# Shaping a nanobody against a HicB-like antitoxin

The target is a HicB-like antitoxin domain protein from Lactobacillales. Its site combines helical surface with neighbouring loops, and the binder is a 113-residue nanobody. All structures and binding effects here are computed predictions, not laboratory measurements.

Target sequence: MNPITKIWRRKMKKRLVVYPAIFDDSENKKGVYSVEFPDVPDALTYGNSLAEALDRAPEALGLSLYELENLPDPSDINDIRKKNPQAIVNLVSVDLEKIRLTVKVPYVRKNTTLPADIAQQAEERNINFSETLLEGLKQKLKP

Starting nanobody: DVQLVESGGGLVQPGGSLRLSCAASESIAGIKHLAWYRQGPGEQRELVAVINILLSTQYADSVKGRFTISRDNAKNMVYLLMSNLRPEDTAVYYCNRGIFGPWGQGTQVTVSS

Computed backbone of the complex, before any changes:
Amino acid sequence: MNPITKIWRRKMKKRLVVYPAIFDDSENKKGVYSVEFPDVPDALTYGNSLAEALDRAPEALGLSLYELENLPDPSDINDIRKKNPQAIVNLVSVDLEKIRLTVKVPYVRKNTTLPADIAQQAEERNINFSETLLEGLKQKLKP
Amino acid sequence: DVQLVESGGGLVQPGGSLRLSCAASESIAGIKHLAWYRQGPGEQRELVAVINILLSTQYADSVKGRFTISRDNAKNMVYLLMSNLRPEDTAVYYCNRGIFGPWGQGTQVTVSS
Repeated sequence: MNPITKIWRRKMKKRLVVYPAIFDDSENKKGVYSVEFPDVPDALTYGNSLAEALDRAPEALGLSLYELENLPDPSDINDIRKKNPQAIVNLVSVDLEKIRLTVKVPYVRKNTTLPADIAQQAEERNINFSETLLEGLKQKLKP
Repeated sequence: DVQLVESGGGLVQPGGSLRLSCAASESIAGIKHLAWYRQGPGEQRELVAVINILLSTQYADSVKGRFTISRDNAKNMVYLLMSNLRPEDTAVYYCNRGIFGPWGQGTQVTVSS
């Protein structure tokens, strides 16, 4: 647990939501599941196994909902199952406040030095140094 | 509705590389999930790669380590960098947001010797 998380352990009001999700491998290689939410059409994830799909589903749901003040009404899971008899239909829950905190990842200042000609060219083109550095670091941190 | 137009496909030899582009008609900065799909000859459309608004990525096992999805919110572009291409990667490639239709025309990638 990093120091920021350890220092700021406070009781937050939970914002738990539950929606039915469709886990379907019919459009993929067998055993590879797309995860779709009938009530949240922009929530999308994928698993190379059912276990992975189930594990990834709450974050996808939460990312699509956490900024909404007025949430869509969840469908009745039995109705979804009737319409999708060949798919796995399960409820997926997520705490939207936990997702909101995850999205607000704290930033730290890092000082760095660049060749002057490169820095000047970047400034003339209005290139955002922090975004460029972040993109480069994320690429290098990929497994 | 945001329109997404795929480009960059072509004929490539096995082991080769190709970068697909997906141009959006409107800002993608607020779109939570963007994805590449593909459909090979006689096959159903399959999800290949997903990138979310936090720039976290997911890949089908069949392409993991060879393909890289990225998004450039400033240019309203989604990319798929494909390397070490194999004949089984031959397909029409599509980009989309979630399960929203309609699908674009796609871009054909053909990998053959």

Residues are numbered sequentially along each chain, not by an antibody scheme. Substitutions are always in the binder.

## CDR2 and CDR3 beside the target's loops

Q: What do Y59E and G101Y do together?

A: Y59, in CDR2, makes a backbone hydrogen bond to target N48, while G101, in CDR3, has no lasting contact. The design scores above the start and becomes the running best. The E59 backbone bonds to target Y46, and Y101 rests against target P41 and D42, though binder I99 loses its backbone bond to P41. The added aromatic surface may help, but the two effects cannot be separated.

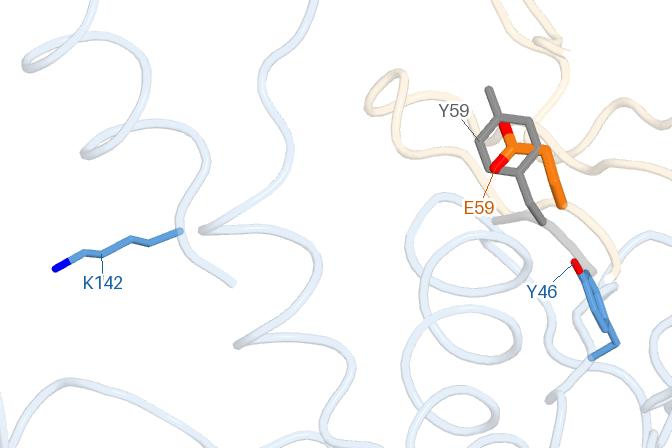
Y59E near target Y46, with the old side chain gray, the new one orange and target residues blue. In every panel, a dashed line is a polar contact in that particular model; the text counts only contacts that most of the models share.

Q: What happens with L55G?

A: L55, in CDR2, makes no consistent contact. Predicted binding is essentially unchanged, and the running best stays. Glycine makes none either, suggesting that the leucine contributes little.

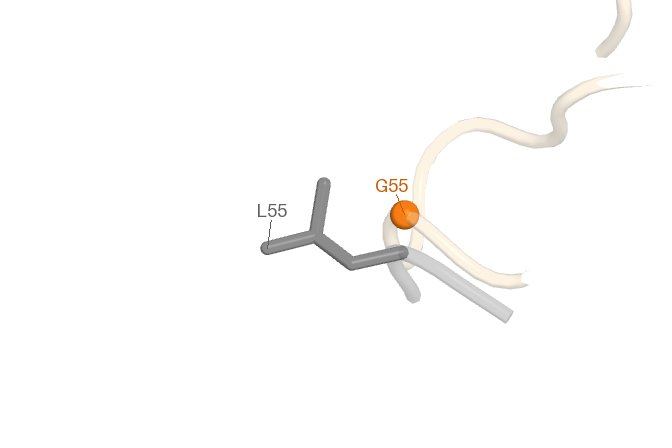
L55G, with no target residue near enough to draw.

Q: How does Y101D fare?

A: Y101 lies against target P41 and D42. The design scores below the running best. Aspartate holds neither contact, probably because it lacks the ring's broad surface and brings negative charge near D42.

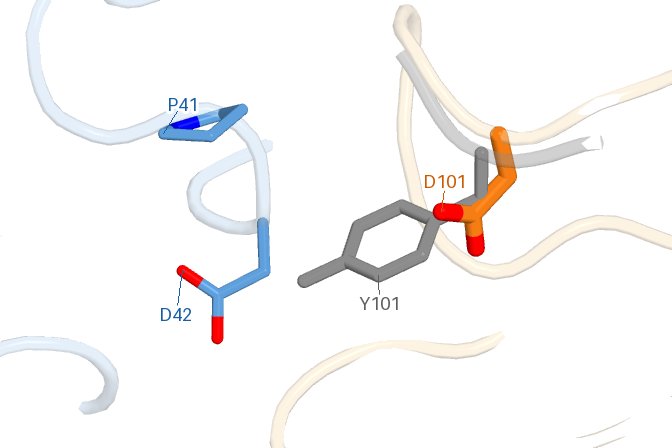
Y101D beside target P41 and D42.

Q: What about Q58E with I99R?

A: Q58, in CDR2, hydrogen-bonds to target T45 and the Y46 backbone, and touches Y46 and R56. I99, in CDR3, touches target E36. The pair scores about level with the running best and is not kept. R99 forms a salt bridge with E36, but E58 and several neighbours lose contacts with Y46, so gain and loss may cancel.

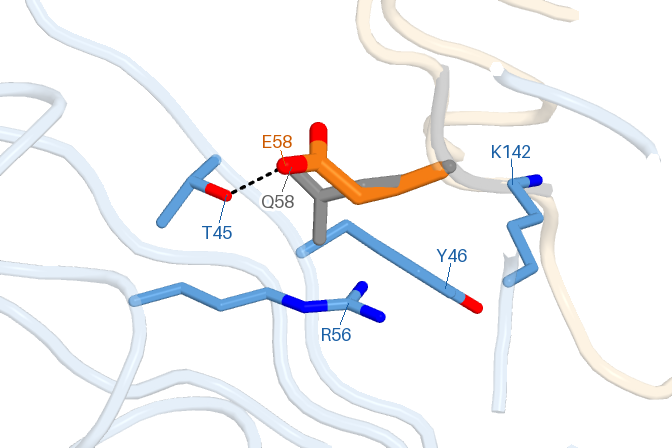
Q58E near target T45, Y46 and R56, with the old binder laid onto the new pose.

## CDR1 and neighbouring loops around target L44 and L63

Q: What does H33E do?

A: H33, in CDR1, hydrogen-bonds to the backbone of target D42 and touches L44 and A60. Predicted binding is much weaker. Glutamate keeps only the L44 contact, and binder Q58 loses its bond to target Y46. A carboxylate probably suits this largely nonpolar patch poorly.

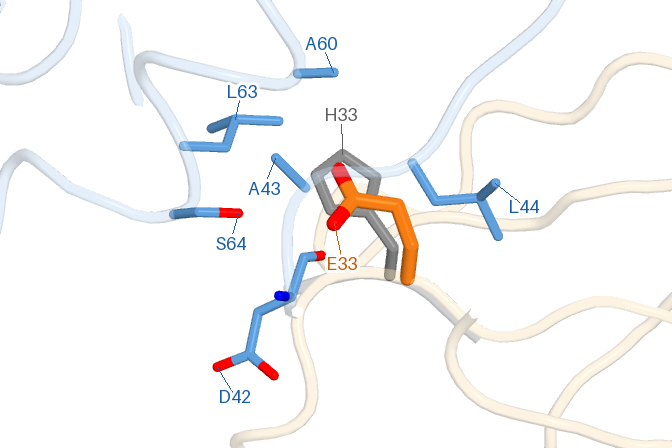
H33E among target D42, L44, A60 and L63.

Q: And I53L with R97I?

A: I53, in CDR2, grazes target L63, and R97, in CDR3, grazes P41 and D42. The design scores far below the running best, with no reliable placement on the target. Such light contacts do not explain the drop; either residue may support the binder's loop shapes.

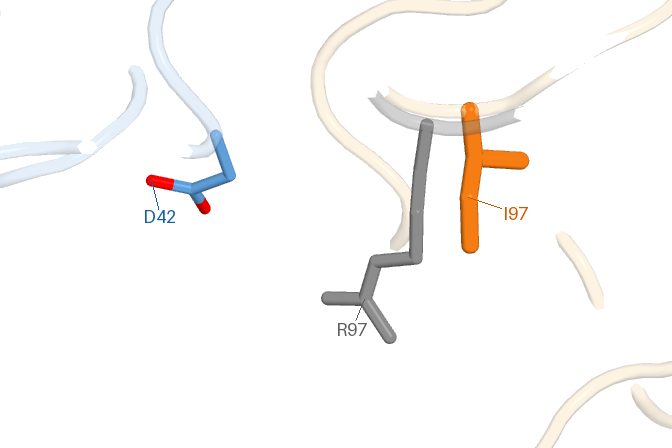
R97I near target D42.

Q: What follows from H33F with E59R?

A: H33 bonds to the target's D42 backbone and touches L44 and A60, while E59 bonds through its backbone to target Y46. The pair is predicted to stabilize the complex and is carried forward. F33 gives up the hydrogen bond but contacts A43, L44, A60 and L63, and the R59 backbone bonds to both Y46 and N48. Binder N52 and S56 gain hydrogen bonds to target E59 and R56, respectively. Phenylalanine plausibly fits the nonpolar patch well, though neither substitution is tested alone.

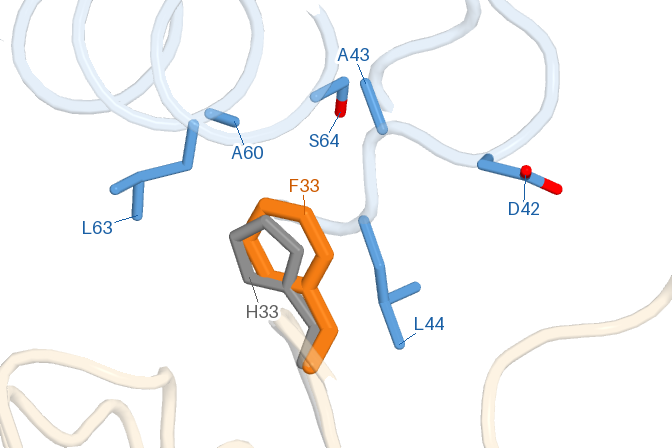
H33F among target A43, L44, A60 and L63, with the old binder laid onto the new pose.

Q: How do F33L and L54Y fare?

A: F33 covers target A43, L44, A60 and L63, while L54, in CDR2, meets L63, T102 and V103. Predicted binding is far weaker, and no dependable pose emerges. Leucine may underfill the patch, tyrosine may crowd its neighbours, or both.

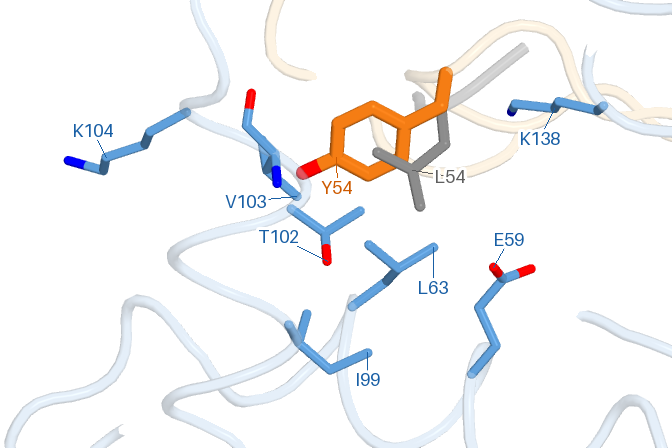
L54Y near target L63, T102 and V103, with the variant laid onto the earlier design's pose.

## CDR2 and the other loops along the target's helices

Q: What does S56Y do?

A: S56 hydrogen-bonds to target R56. The substitution is predicted to destabilize the complex greatly. Tyrosine finds no stable contact, the binder shifts, and N52 loses its bond to target E59. The large ring probably cannot put its hydroxyl where serine's sits.

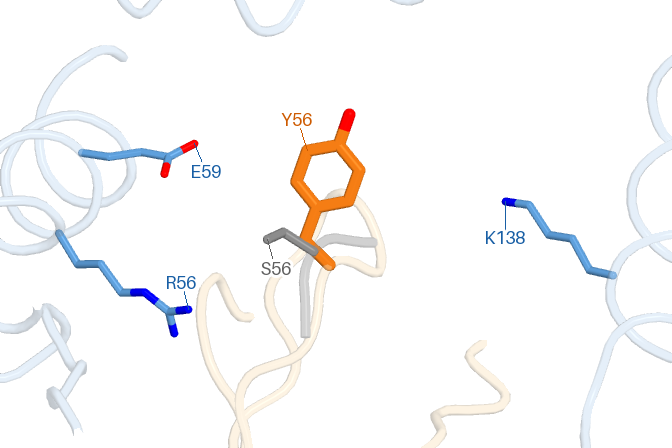
S56Y near target R56 and E59.

Q: What about F33W with A35I?

A: In CDR1, F33 lies on the patch around target L44, which A35 only brushes. The design scores far below the running best, and its position on the target is uncertain. Both side chains grow, so overcrowding is plausible, but either could be responsible.

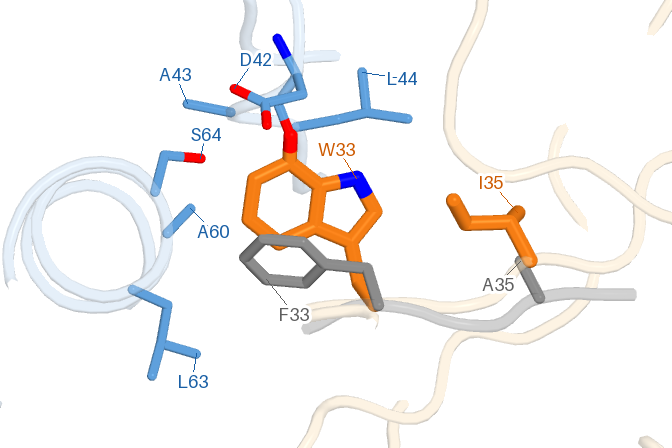
F33W and A35I by target L44, A60 and L63.

Q: What comes of L54F with F100G?

A: L54 contacts target L63, T102 and V103, and F100, in CDR3, rests on P41. Predicted binding becomes much weaker. F54 keeps L63 and V103, G100 loses P41, and the bond from binder N52 to target E59 disappears. Removing a ring from the proline may be costly, as may added bulk at 54.

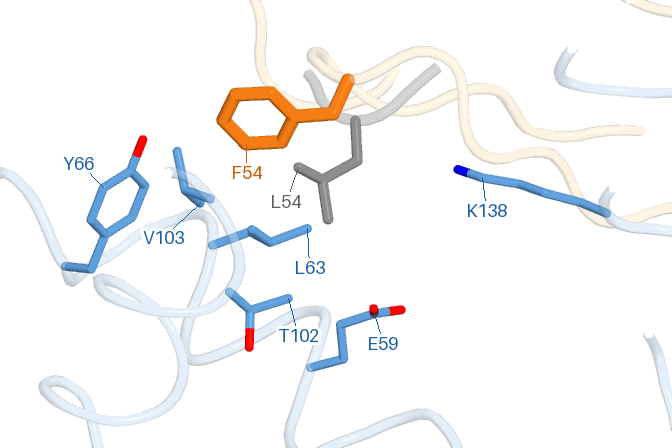
L54F near target L63, T102 and V103.

Q: How does L55R with T57W compare?

A: In CDR2, L55 has no regular partner, and the T57 backbone bonds to target R56. This design scores below the running best. R55 finds no partner either, and W57 keeps the backbone bond. Elsewhere, binder V50 loses target Y46 and binder D61 loses a hydrogen bond to target N48, so the larger side chains may disturb the fit indirectly.

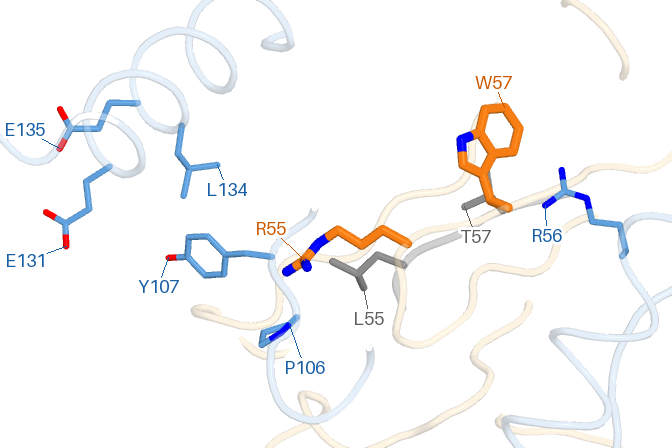
L55R and T57W with nearby target residues, including R56.

Q: What happens with I53T and G98P?

A: I53 now rests on target L63, while G98, in CDR3, lightly touches L44. The pair is predicted to destabilize the complex severely, leaving no trustworthy pose. Threonine reduces nonpolar surface and proline restricts the backbone; either could upset the fit.

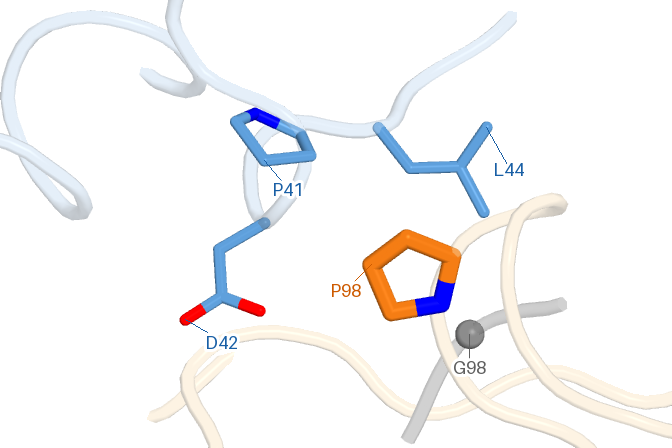
G98P near target P41, D42 and L44.

Q: What does L54I do?

A: L54 touches target L63, T102 and V103. Predicted binding is stronger, and this design becomes the running best. Isoleucine retains only V103, so the contacts do not explain the gain. Its branching near the backbone may favor a suitable CDR2 shape.

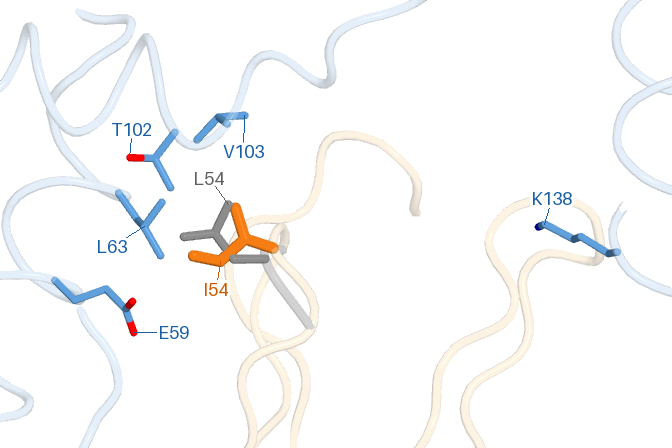
L54I near target L63, T102 and V103.

Q: How does S56G fare?

A: S56 supplies a hydrogen bond to target R56. The design scores far below the running best and has no well-defined pose. Glycine removes the hydroxyl and may loosen the loop. Together with S56Y, this suggests that the position needs a small polar side chain.

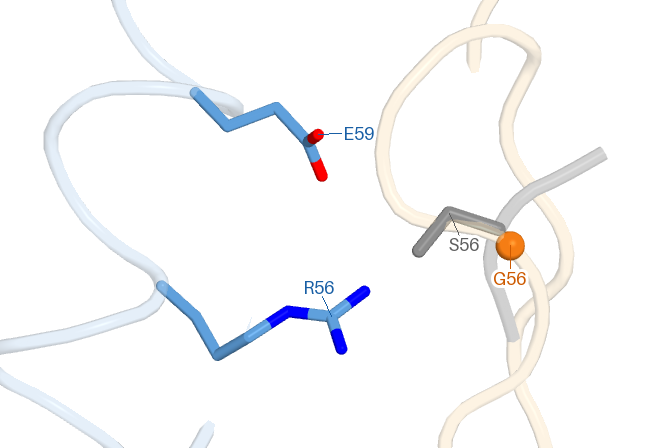
S56G near target R56 and E59, with the variant laid onto the earlier design's pose.

Q: And N52S?

A: N52, in CDR2, hydrogen-bonds to target E59 and touches L63. Predicted binding is much weaker. Serine only skims L63 and loses the E59 bond, and binder S56 loses its bond to target R56, although binder R97 gains a salt bridge with D42. Serine is probably too short to sustain this polar network.

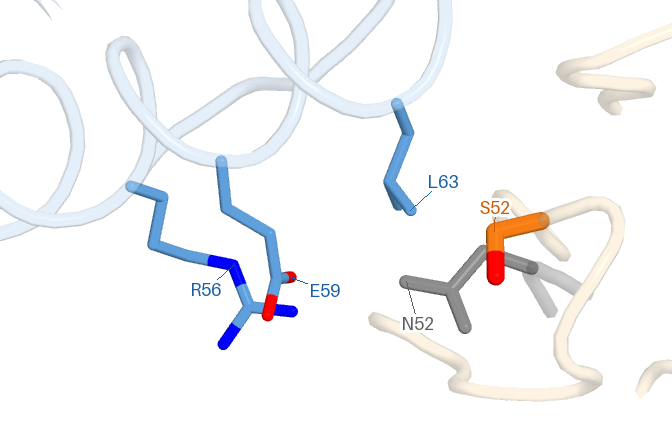
N52S near target R56, E59 and L63.

## The whole interface

The best design overall carries H33F, L54I, Y59R and G101Y. It scores far above the start, with moderate confidence in its modelled interface.

Final nanobody: DVQLVESGGGLVQPGGSLRLSCAASESIAGIKFLAWYRQGPGEQRELVAVINIILSTQRADSVKGRFTISRDNAKNMVYLLMSNLRPEDTAVYYCNRGIFYPWGQGTQVTVSS

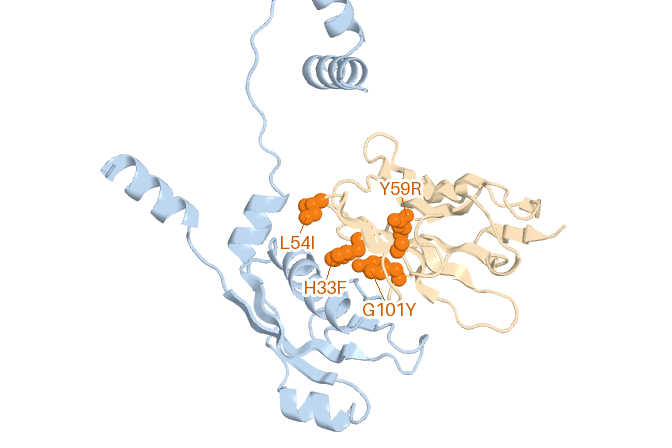
The final complex, with the target pale blue, the binder pale orange and side chains that differ from the start as orange spheres.

The predictions favor a nonpolar centre: phenylalanine at binder position 33 against target A43, L44, A60 and L63, with isoleucine at 54 against V103. In CDR3, they favor keeping the aromatic F100 on target P41 and Y101 on D42, to which it hydrogen-bonds in the final model.

Polar contacts surround that centre. Asparagine at binder 52 reaches target E59, serine at 56 reaches R56, and K32 forms a salt bridge with E67. Binder residues 58 to 61 hold the target's T45 to N48 loop, largely through backbone hydrogen bonds, while L47 and V50 lie against Y46.

The predictions disfavor acidic residues at 33 and 101, shortening N52, and either enlarging or removing the serine side chain at 56. Extra bulk at 33, 35 or 54 and changes at 53, 97 or 98 also look risky, though that evidence comes only from paired substitutions.